User: How does a nanobody grip a mostly helical site where a leucine and a tyrosine lie among charged and polar side chains? It has to cover greasy surface while satisfying polar groups that lose their water. The target is a CARD domain-containing protein from Hyloidea.

Target sequence: MADKLEDIRPELVKCCSEALILELLDDLRRQKILSKLEVESITQASTLRAEKCRQLINTVIGKGNYSCNVLLQKIREKDPALSENLGLTV

Starting nanobody: QVQLQESGGGLVQAGGSLRLSCAASGRTSSISMMGWFRKAPGKEREFVAAIRLSDSITYYADSVKGRFAFSRDNAKNTVYLQMNSLKPEDTAVYYCVALVRYPNYGGNIVDEEYWGQGTQVTVSS

Backbone model:
């Protein structure tokens, strides 16, 4: 699943909205996949939506396949249209 | 377990500089990220800076960009925060934070935060 997340990263960075990024960060924090330090590093260090998305994806890839699966599942739940465009419908 | 010891705080005039250190001990090979938060009286604790240890990428809050610089000594598991052009608004207790990787009981990777005791920085006008 890290391979899948790496494959879709360019399009996800292009298309993932600021609102979706913040929702994903909140959910991943709630599930303890991301720490407070990581969430703050992603949100506070750049105002650029694309950079926040890149850092979110890179951080989750570094945590292994379970965390990648959770991120992919949350994207499918929160943005079905984006998920269809990315090939995440299964 | 990881233990964090901050040092380098103190009293300094506005416009001055201080260098904070945070030395990590214990299971330091599992540290993936280190950073600094600060707490001023009457305010909530806020993010200051962080460094990801795998590639040394640094992150800074907007309020400190250009004035604070993060660095590390890989051999000593120590990170430094160089604080320049200090302002009275920078007065706070500064806490070092380390992110430590553990396998969880399901065999997956879990990261836990460890916090230092804090070091006081006071900037007088």
């Amino acid at each position: 699943m890290a391979d899948k997340l790496e494959d879709i990263r360019p399009e996800l960075v292009k298309c993932c909205s600021e609102a979706l990024i913040l929702e994903l960060l909140d959910d991943l924090r709630r599930q303890k996949i991301l720490s407070k330090l990581e969430v703050e590093s992603i949100t506070q260090a750049s105002t650029l939506r694309a950079e926040k998305c890149r850092q979110l994806i890179n951080t989750v890839i570094g945590k292994g396949n379970y965390s990648c699966n959770v991120l992919l599942q949350k994207i499918r739940e929160k943005d079905p249209a984006l998920s269809e465009n990315l090939g995440l419908t299964v | 377990q990881v233990q964090l010891q901050e040092s380098g705080g103190g009293l300094v005039q506005a416009g001055g500089s201080l260098r904070l250190s945070c030395a990590a001990s214990g299971r330091t090979s599992s540290i993936s990220m280190m950073g600094w938060f600060r707490k001023a009286p009457g305010k909530e604790r806020e993010f200051v800076a962080a460094i990801r240890l795998s590639d040394s990428i640094t992150y800074y809050a907007d309020s400190v960009k250009g004035r604070f610089a993060f660095s590390r000594d890989n051999a000593k598991n120590t990170v430094y925060l160089q604080m320049n052009s200090l302002k009275p608004e920078d007065t706070a207790v500064y806490y070092c934070v380390a992110l430590v990787r553990y396998p969880n009981y399901g065999g997956n990777i879990v990261d836990e935060e460890y916090w230092g005791q804090g070091t006081q920085v006071t900037v007088s006008s």

Advisor: The structures and binding effects here are all computed, not measured, and may be mistaken. Numbering runs sequentially along each chain, not by an antibody scheme. Each trial edits the incumbent, the best binder so far, and only improvements carry forward.

User: Would p.Gly35Leu/p.Arg52Leu make the binder better?

Advisor: Probably not; predicted binding is worse. In CDR2, Leu52 trades arginine's hydrogen bond to target Gln55 for packing against target Asn58 and Thr59, while Leu35 in CDR1 makes only glancing contact. The binder shifts, and its framework Phe37 loses target Lys36 and Glu40, which may outweigh the new contacts.

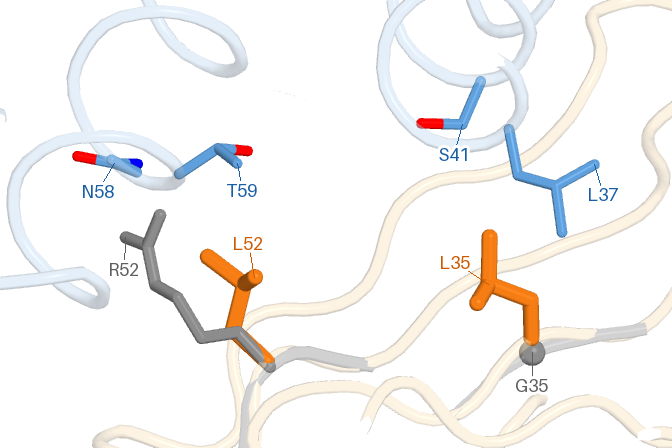
Edits p.Gly35Leu/p.Arg52Leu near target Leu37, Ser41, Asn58 and Thr59, with the old binder overlaid on the new pose, old side chains gray, new ones orange and target residues blue. In every panel, a dashed line is a polar contact in that particular model; only those that persist from model to model count as bonds in the text.

User: Does p.Tyr59Lys/p.Asp111Leu do anything to binding at all?

Advisor: Yes, it is predicted to weaken it greatly. Tyr59 in CDR2 normally lies against target Ser41, Ala45 and Gln55, and Asp111 in CDR3 forms a salt bridge with target Lys63. Removing both the ring and the acid is plausibly costly, but the variant cannot be placed reliably, so its contacts are unknown.

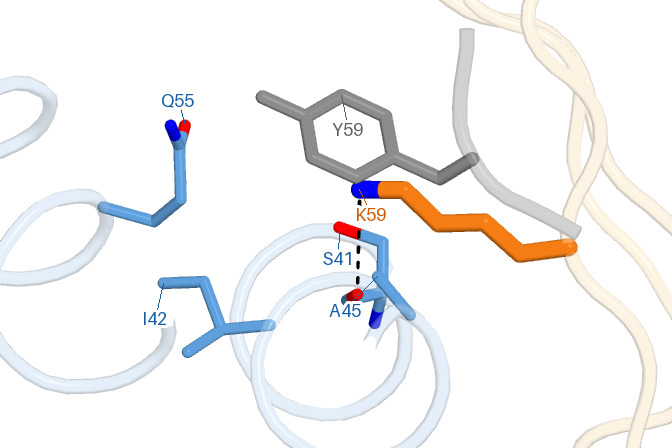
Edit p.Tyr59Lys beside target Ser41, Ile42, Ala45 and Gln55.

User: What happens to binding if we go with p.Tyr59Leu/p.Ile109Val?

Advisor: Nothing really; the prediction is roughly unchanged, so the incumbent stays. Leu59 keeps contact with target Ser41 and Ala45 but loses the hydrogen bond to target Gln55. In CDR3, Val109 adds a backbone-to-backbone hydrogen bond with target Lys63. The loss and gain may cancel.

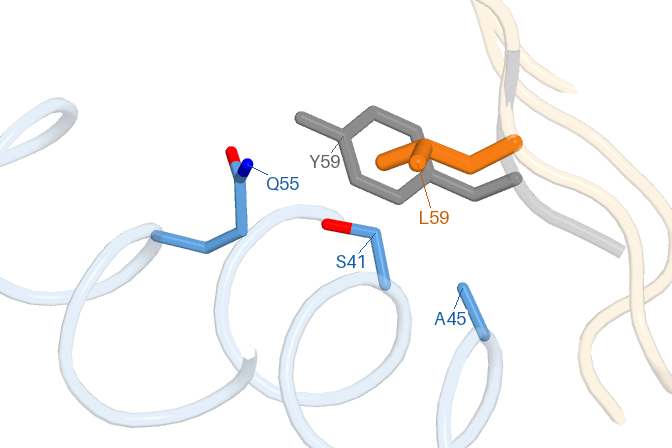
Edit p.Tyr59Leu beside target Ser41, Ala45 and Gln55.

User: Would p.Ile57Leu/p.Ile109Val make the binder better?

Advisor: Probably, yes; predicted binding improves, making this the incumbent. In CDR2, Leu57 brushes target Gln55, where isoleucine has no stable contact. Val109 again rests against target Lys63 and bonds to its backbone, this time with binder Tyr59 intact. The smaller side chain may help the loop settle, though neither edit is tested alone.

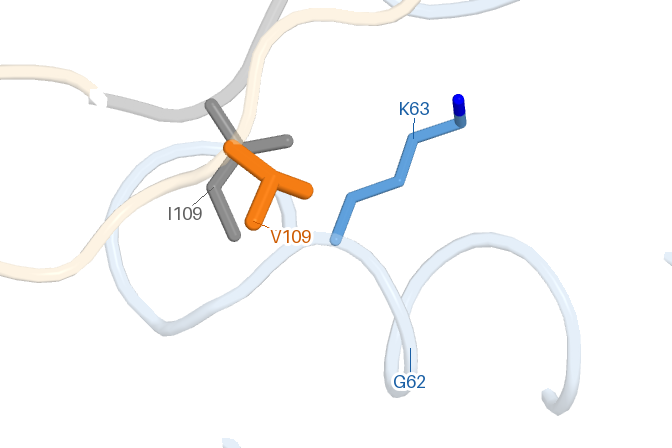
Edit p.Ile109Val beside target Gly62 and Lys63.

User: Does p.Val109Ile/p.Glu113Asp do anything to binding?

Advisor: Yes, it weakens predicted binding. Ile109 keeps the backbone bond to target Lys63, so that bond does not require valine, but loses the packing. Also in CDR3, Asp113 hydrogen-bonds to target Ser35 and the Lys36 backbone, giving up glutamate's packing there and its bond to the target Leu37 backbone. The shorter acid may lack the reach.

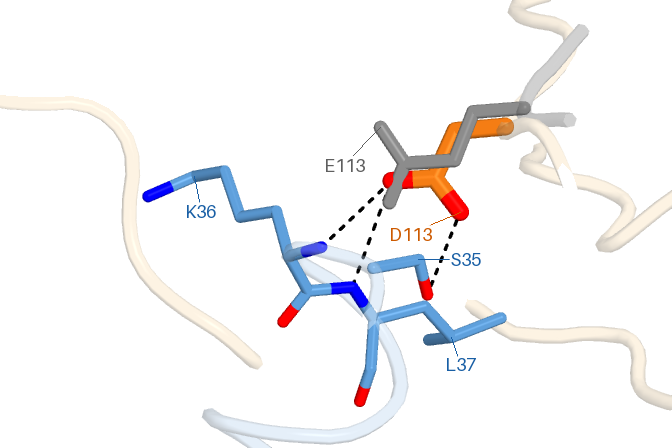
Edit p.Glu113Asp beside target Ser35, Lys36 and Leu37.

User: What happens if we go with p.Tyr59Trp/p.Asn108Val?

Advisor: Modelled binding gets much weaker. Trp59 keeps target Ala45 but loses target Ser41 and Gln55. In CDR3, Val108 still touches target Tyr66, but asparagine's hydrogen bonds to the target backbone at Asn65 and Tyr66 disappear. Valine has no polar side-chain atoms to replace them, and both edits may contribute.

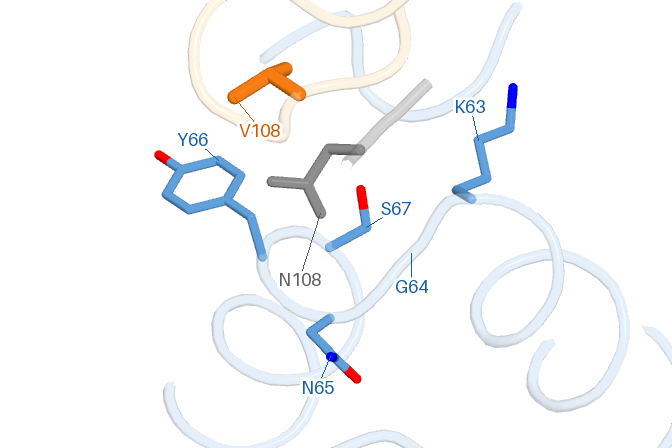
Edit p.Asn108Val beside target Lys63 through Ser67.

User: Would p.Arg101Lys/p.Asp111Tyr make the binder better?

Advisor: Probably not; it looks far worse in the prediction. In CDR3, Lys101 makes no lasting contact, whereas arginine sits near the similarly charged target Lys63. Tyr111 leans on that target lysine but cannot form aspartate's salt bridge. Losing the bridge may cost more than any relief from repulsion repays.

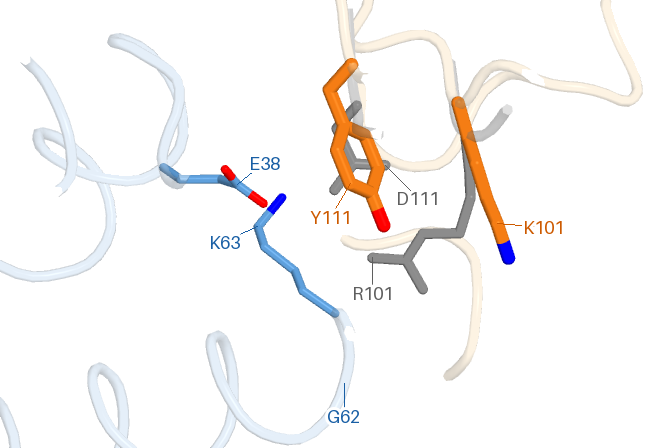
Edits p.Arg101Lys/p.Asp111Tyr beside target Glu38, Gly62 and Lys63.

User: Does p.Ser32Asn/p.Met34Ser do anything to binding at all?

Advisor: Yes, it strengthens predicted binding, and both CDR1 edits join the incumbent. Before and after, position 32 has no stable contact and position 34 only grazes target Leu37. Elsewhere, binder Val97 gains contact with that leucine, and binder Glu113 stops packing against target Ser35. The edited residues' contacts don't explain the gain, which may be indirect.

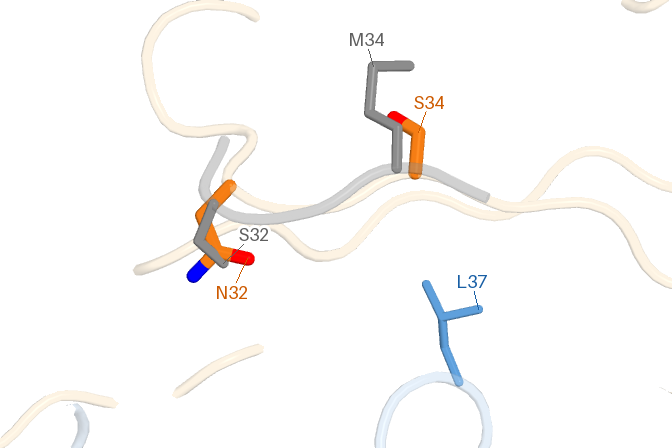
Edits p.Ser32Asn/p.Met34Ser shown with target Leu37.

User: What happens to binding with p.Ser34Asp/p.Leu99Met?

Advisor: It is expected to get much weaker. In CDR3, Met99 keeps leucine's contacts with target Ser35 and Glu38 but loses target Leu37. Asp34 still only skims that leucine, while bringing a charge near it. Either edit could make this hydrophobic spot harder to bury.

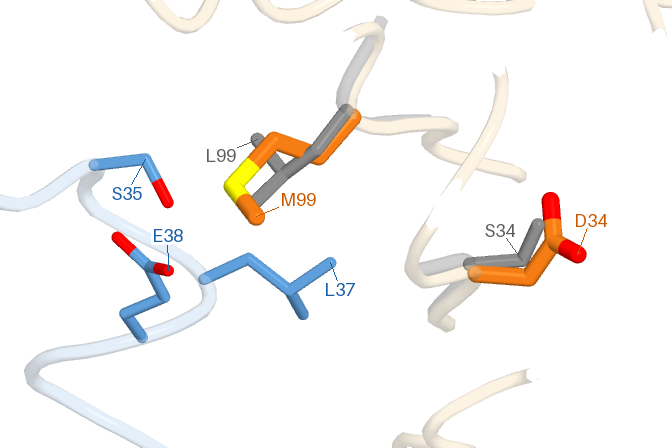
Edits p.Ser34Asp/p.Leu99Met beside target Ser35, Leu37 and Glu38.

User: Would p.Ala50Thr/p.Asn108Trp make the binder better?

Advisor: Probably not; computed binding is far worse. Trp108 keeps target Tyr66 but exchanges target Gly64 for Ile33. In CDR2, Thr50 loses alanine's faint contact with target Leu37, and binder Phe47 also comes off that leucine. The added bulk may fit poorly at either position.

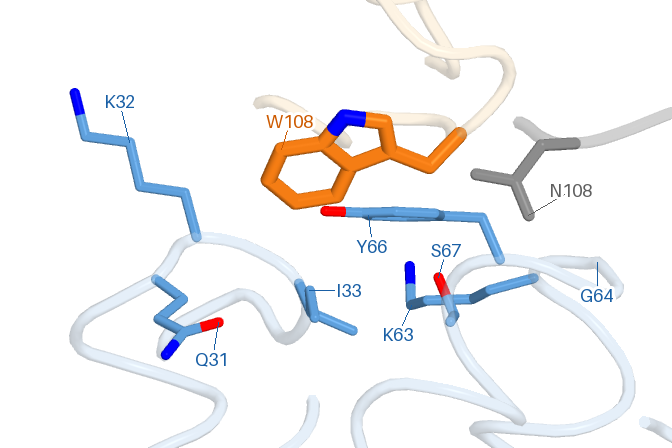
Edit p.Asn108Trp beside target Ile33, Gly64, Tyr66 and their neighbors.

User: Does p.Leu99Val/p.Val109Ser do anything to binding?

Advisor: Yes, it is predicted to weaken it. The shorter Val99 holds target Leu37 but no longer reaches target Ser35 or Glu38. Ser109 loses both the packing and the backbone bond with target Lys63. Binder Phe37 and Phe47 also shed some contacts while others appear, suggesting that these CDR3 side chains help seat the framework.

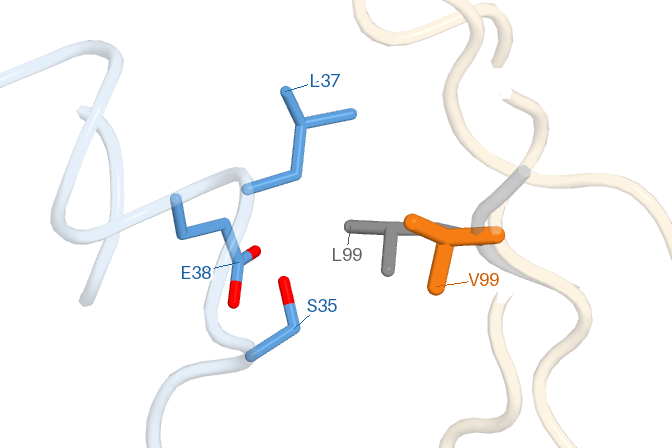
Edit p.Leu99Val beside target Ser35, Leu37 and Glu38.

User: What happens if we go with p.Arg52Gln/p.Asn108Asp?

Advisor: Predicted binding improves, giving a new incumbent. Gln52 gives up arginine's light touch on target Gln55. Asp108 keeps target Gly64 and Tyr66, adds target Lys63, and hydrogen-bonds to the target backbone at Asn65, Tyr66 and Ser67, plus the Ser67 side chain. A carboxylate suits the free backbone NH groups at a helix's start, a likely explanation, although the edits are not separated.

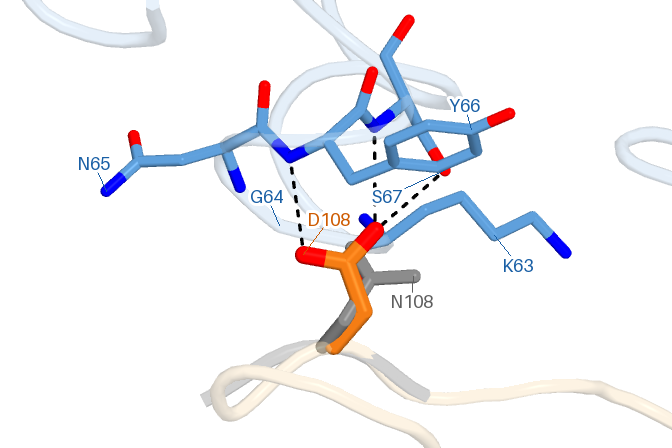
Edit p.Asn108Asp beside target Lys63 through Ser67.

User: Would p.Met33Ile/p.Asp111Glu make the binder better?

Advisor: Probably not; the prediction looks worse. In CDR1, Ile33 keeps target Leu37 and adds target Glu38. Glu111 pairs with target Arg29 instead of Lys63 and touches target Ser35. The binder shifts, and its Phe47 leaves target Leu37 and Glu40. Keeping the charge at position 111 apparently does not guarantee the same fit.

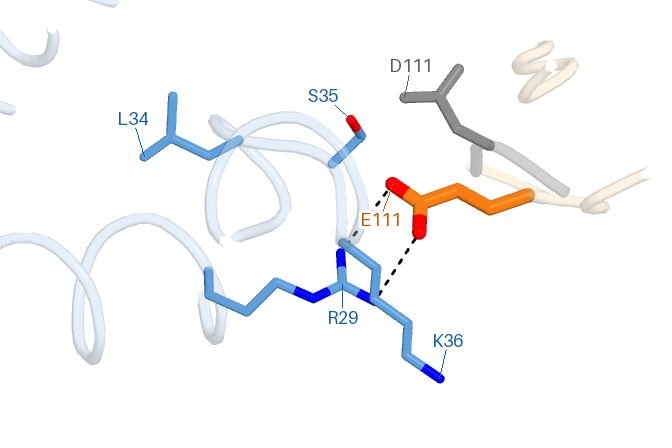
Edit p.Asp111Glu near target Arg29, Leu34, Ser35 and Lys36, with the old binder overlaid on the new pose.

User: Does p.Val97Met/p.Asp108Ser do anything to binding at all?

Advisor: Yes, it sharply weakens modelled binding. In CDR3, Met97 touches target Leu37 as valine does. Ser108 bonds to the target backbone at Lys63 and Tyr66, but loses aspartate's packing and its bonds to target Asn65 and Ser67. Binder Glu113 also loses its bond to target Leu37, while gaining a salt bridge to target Arg29. A hydroxyl probably replaces the carboxylate poorly, though methionine may share the blame.

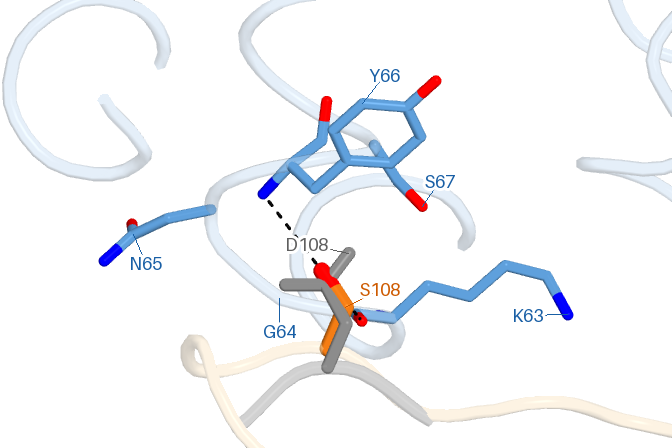
Edit p.Asp108Ser beside target Lys63 through Ser67.

User: What happens to binding with p.Leu99Glu/p.Tyr105Pro?

Advisor: It gets much weaker in the prediction. Glu99 hydrogen-bonds to target Ser35, but loses target Leu37 and puts a negative charge beside target Glu38, where repulsion is likely. Position 105 in CDR3 has no stable target contact either way, although proline could alter the loop's shape.

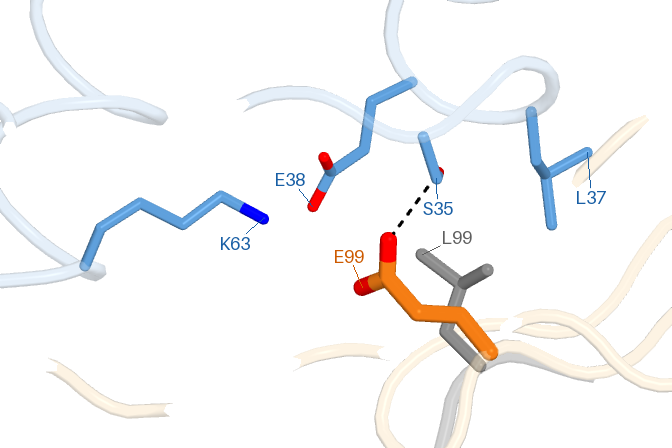
Edit p.Leu99Glu beside target Ser35, Leu37, Glu38 and Lys63.

User: Would p.Gly35Phe/p.Asp108Leu make the binder better?

Advisor: Probably not; predicted binding is far worse. Leu108 retains only packing against target Tyr66, without aspartate's hydrogen bonds. Phe35 reaches target Leu37, Glu38 and Ser41, where glycine makes little contact, but the binder shifts and its Met33 and Phe47 lose that leucine. The ring may displace existing packing.

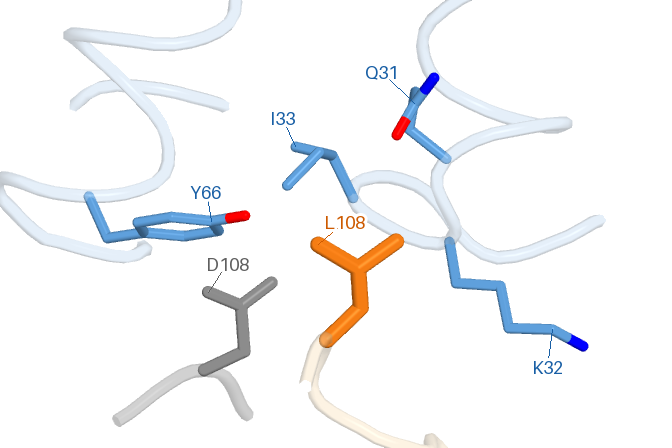
Edit p.Asp108Leu near target Gln31, Lys32, Ile33 and Tyr66, with the old binder overlaid on the new pose.

User: Which design comes out best overall?

Advisor: The incumbent carrying p.Ser32Asn/p.Met34Ser/p.Arg52Gln/p.Ile57Leu/p.Asn108Asp/p.Ile109Val is predicted to bind far better than the start, with a confidently modelled interface.

Final sequence: QVQLQESGGGLVQAGGSLRLSCAASGRTSSINMSGWFRKAPGKEREFVAAIQLSDSLTYYADSVKGRFAFSRDNAKNTVYLQMNSLKPEDTAVYYCVALVRYPNYGGDVVDEEYWGQGTQVTVSS

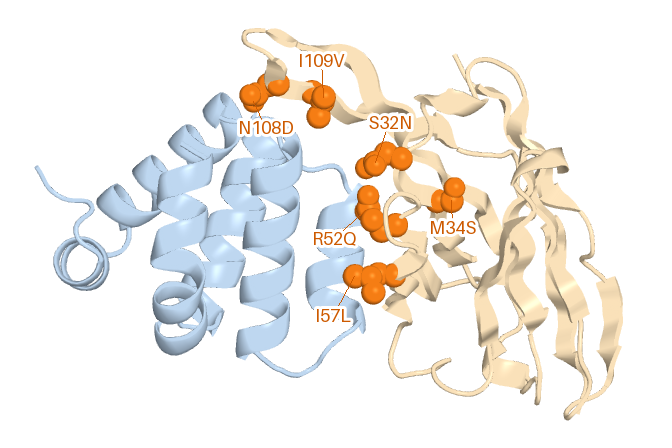
The final complex, with the target pale blue, the binder pale orange and side chains that differ from the start as orange spheres.

User: So what does this target want from a binder?

Advisor: The predictions favor a hydrophobic enclosure for target Leu37, built from binder Met33, Phe37, Phe47, Val97 and Leu99. Alongside it, binder Tyr59 covers target Ser41, Ala45 and Gln55, and leucine appears tolerable in its place.

They also favor polar groups with the appropriate reach: binder Asp108 at the target backbone from Asn65 to Ser67, binder Glu113 at the target backbone of Lys36 and Leu37, and binder Asp111 paired with target Lys63, against which the compact binder Val109 rests.

Because the edits come in pairs, individual cautions are inferences. On the binder, the predictions discourage bulk at position 35, acids at 34 or 99, hydrophobic residues or serine at 108, and even conservative replacements for Leu99, Asp111 or Glu113. New contacts seem a poor trade when they pull the framework phenylalanines away from the target surface around Leu37.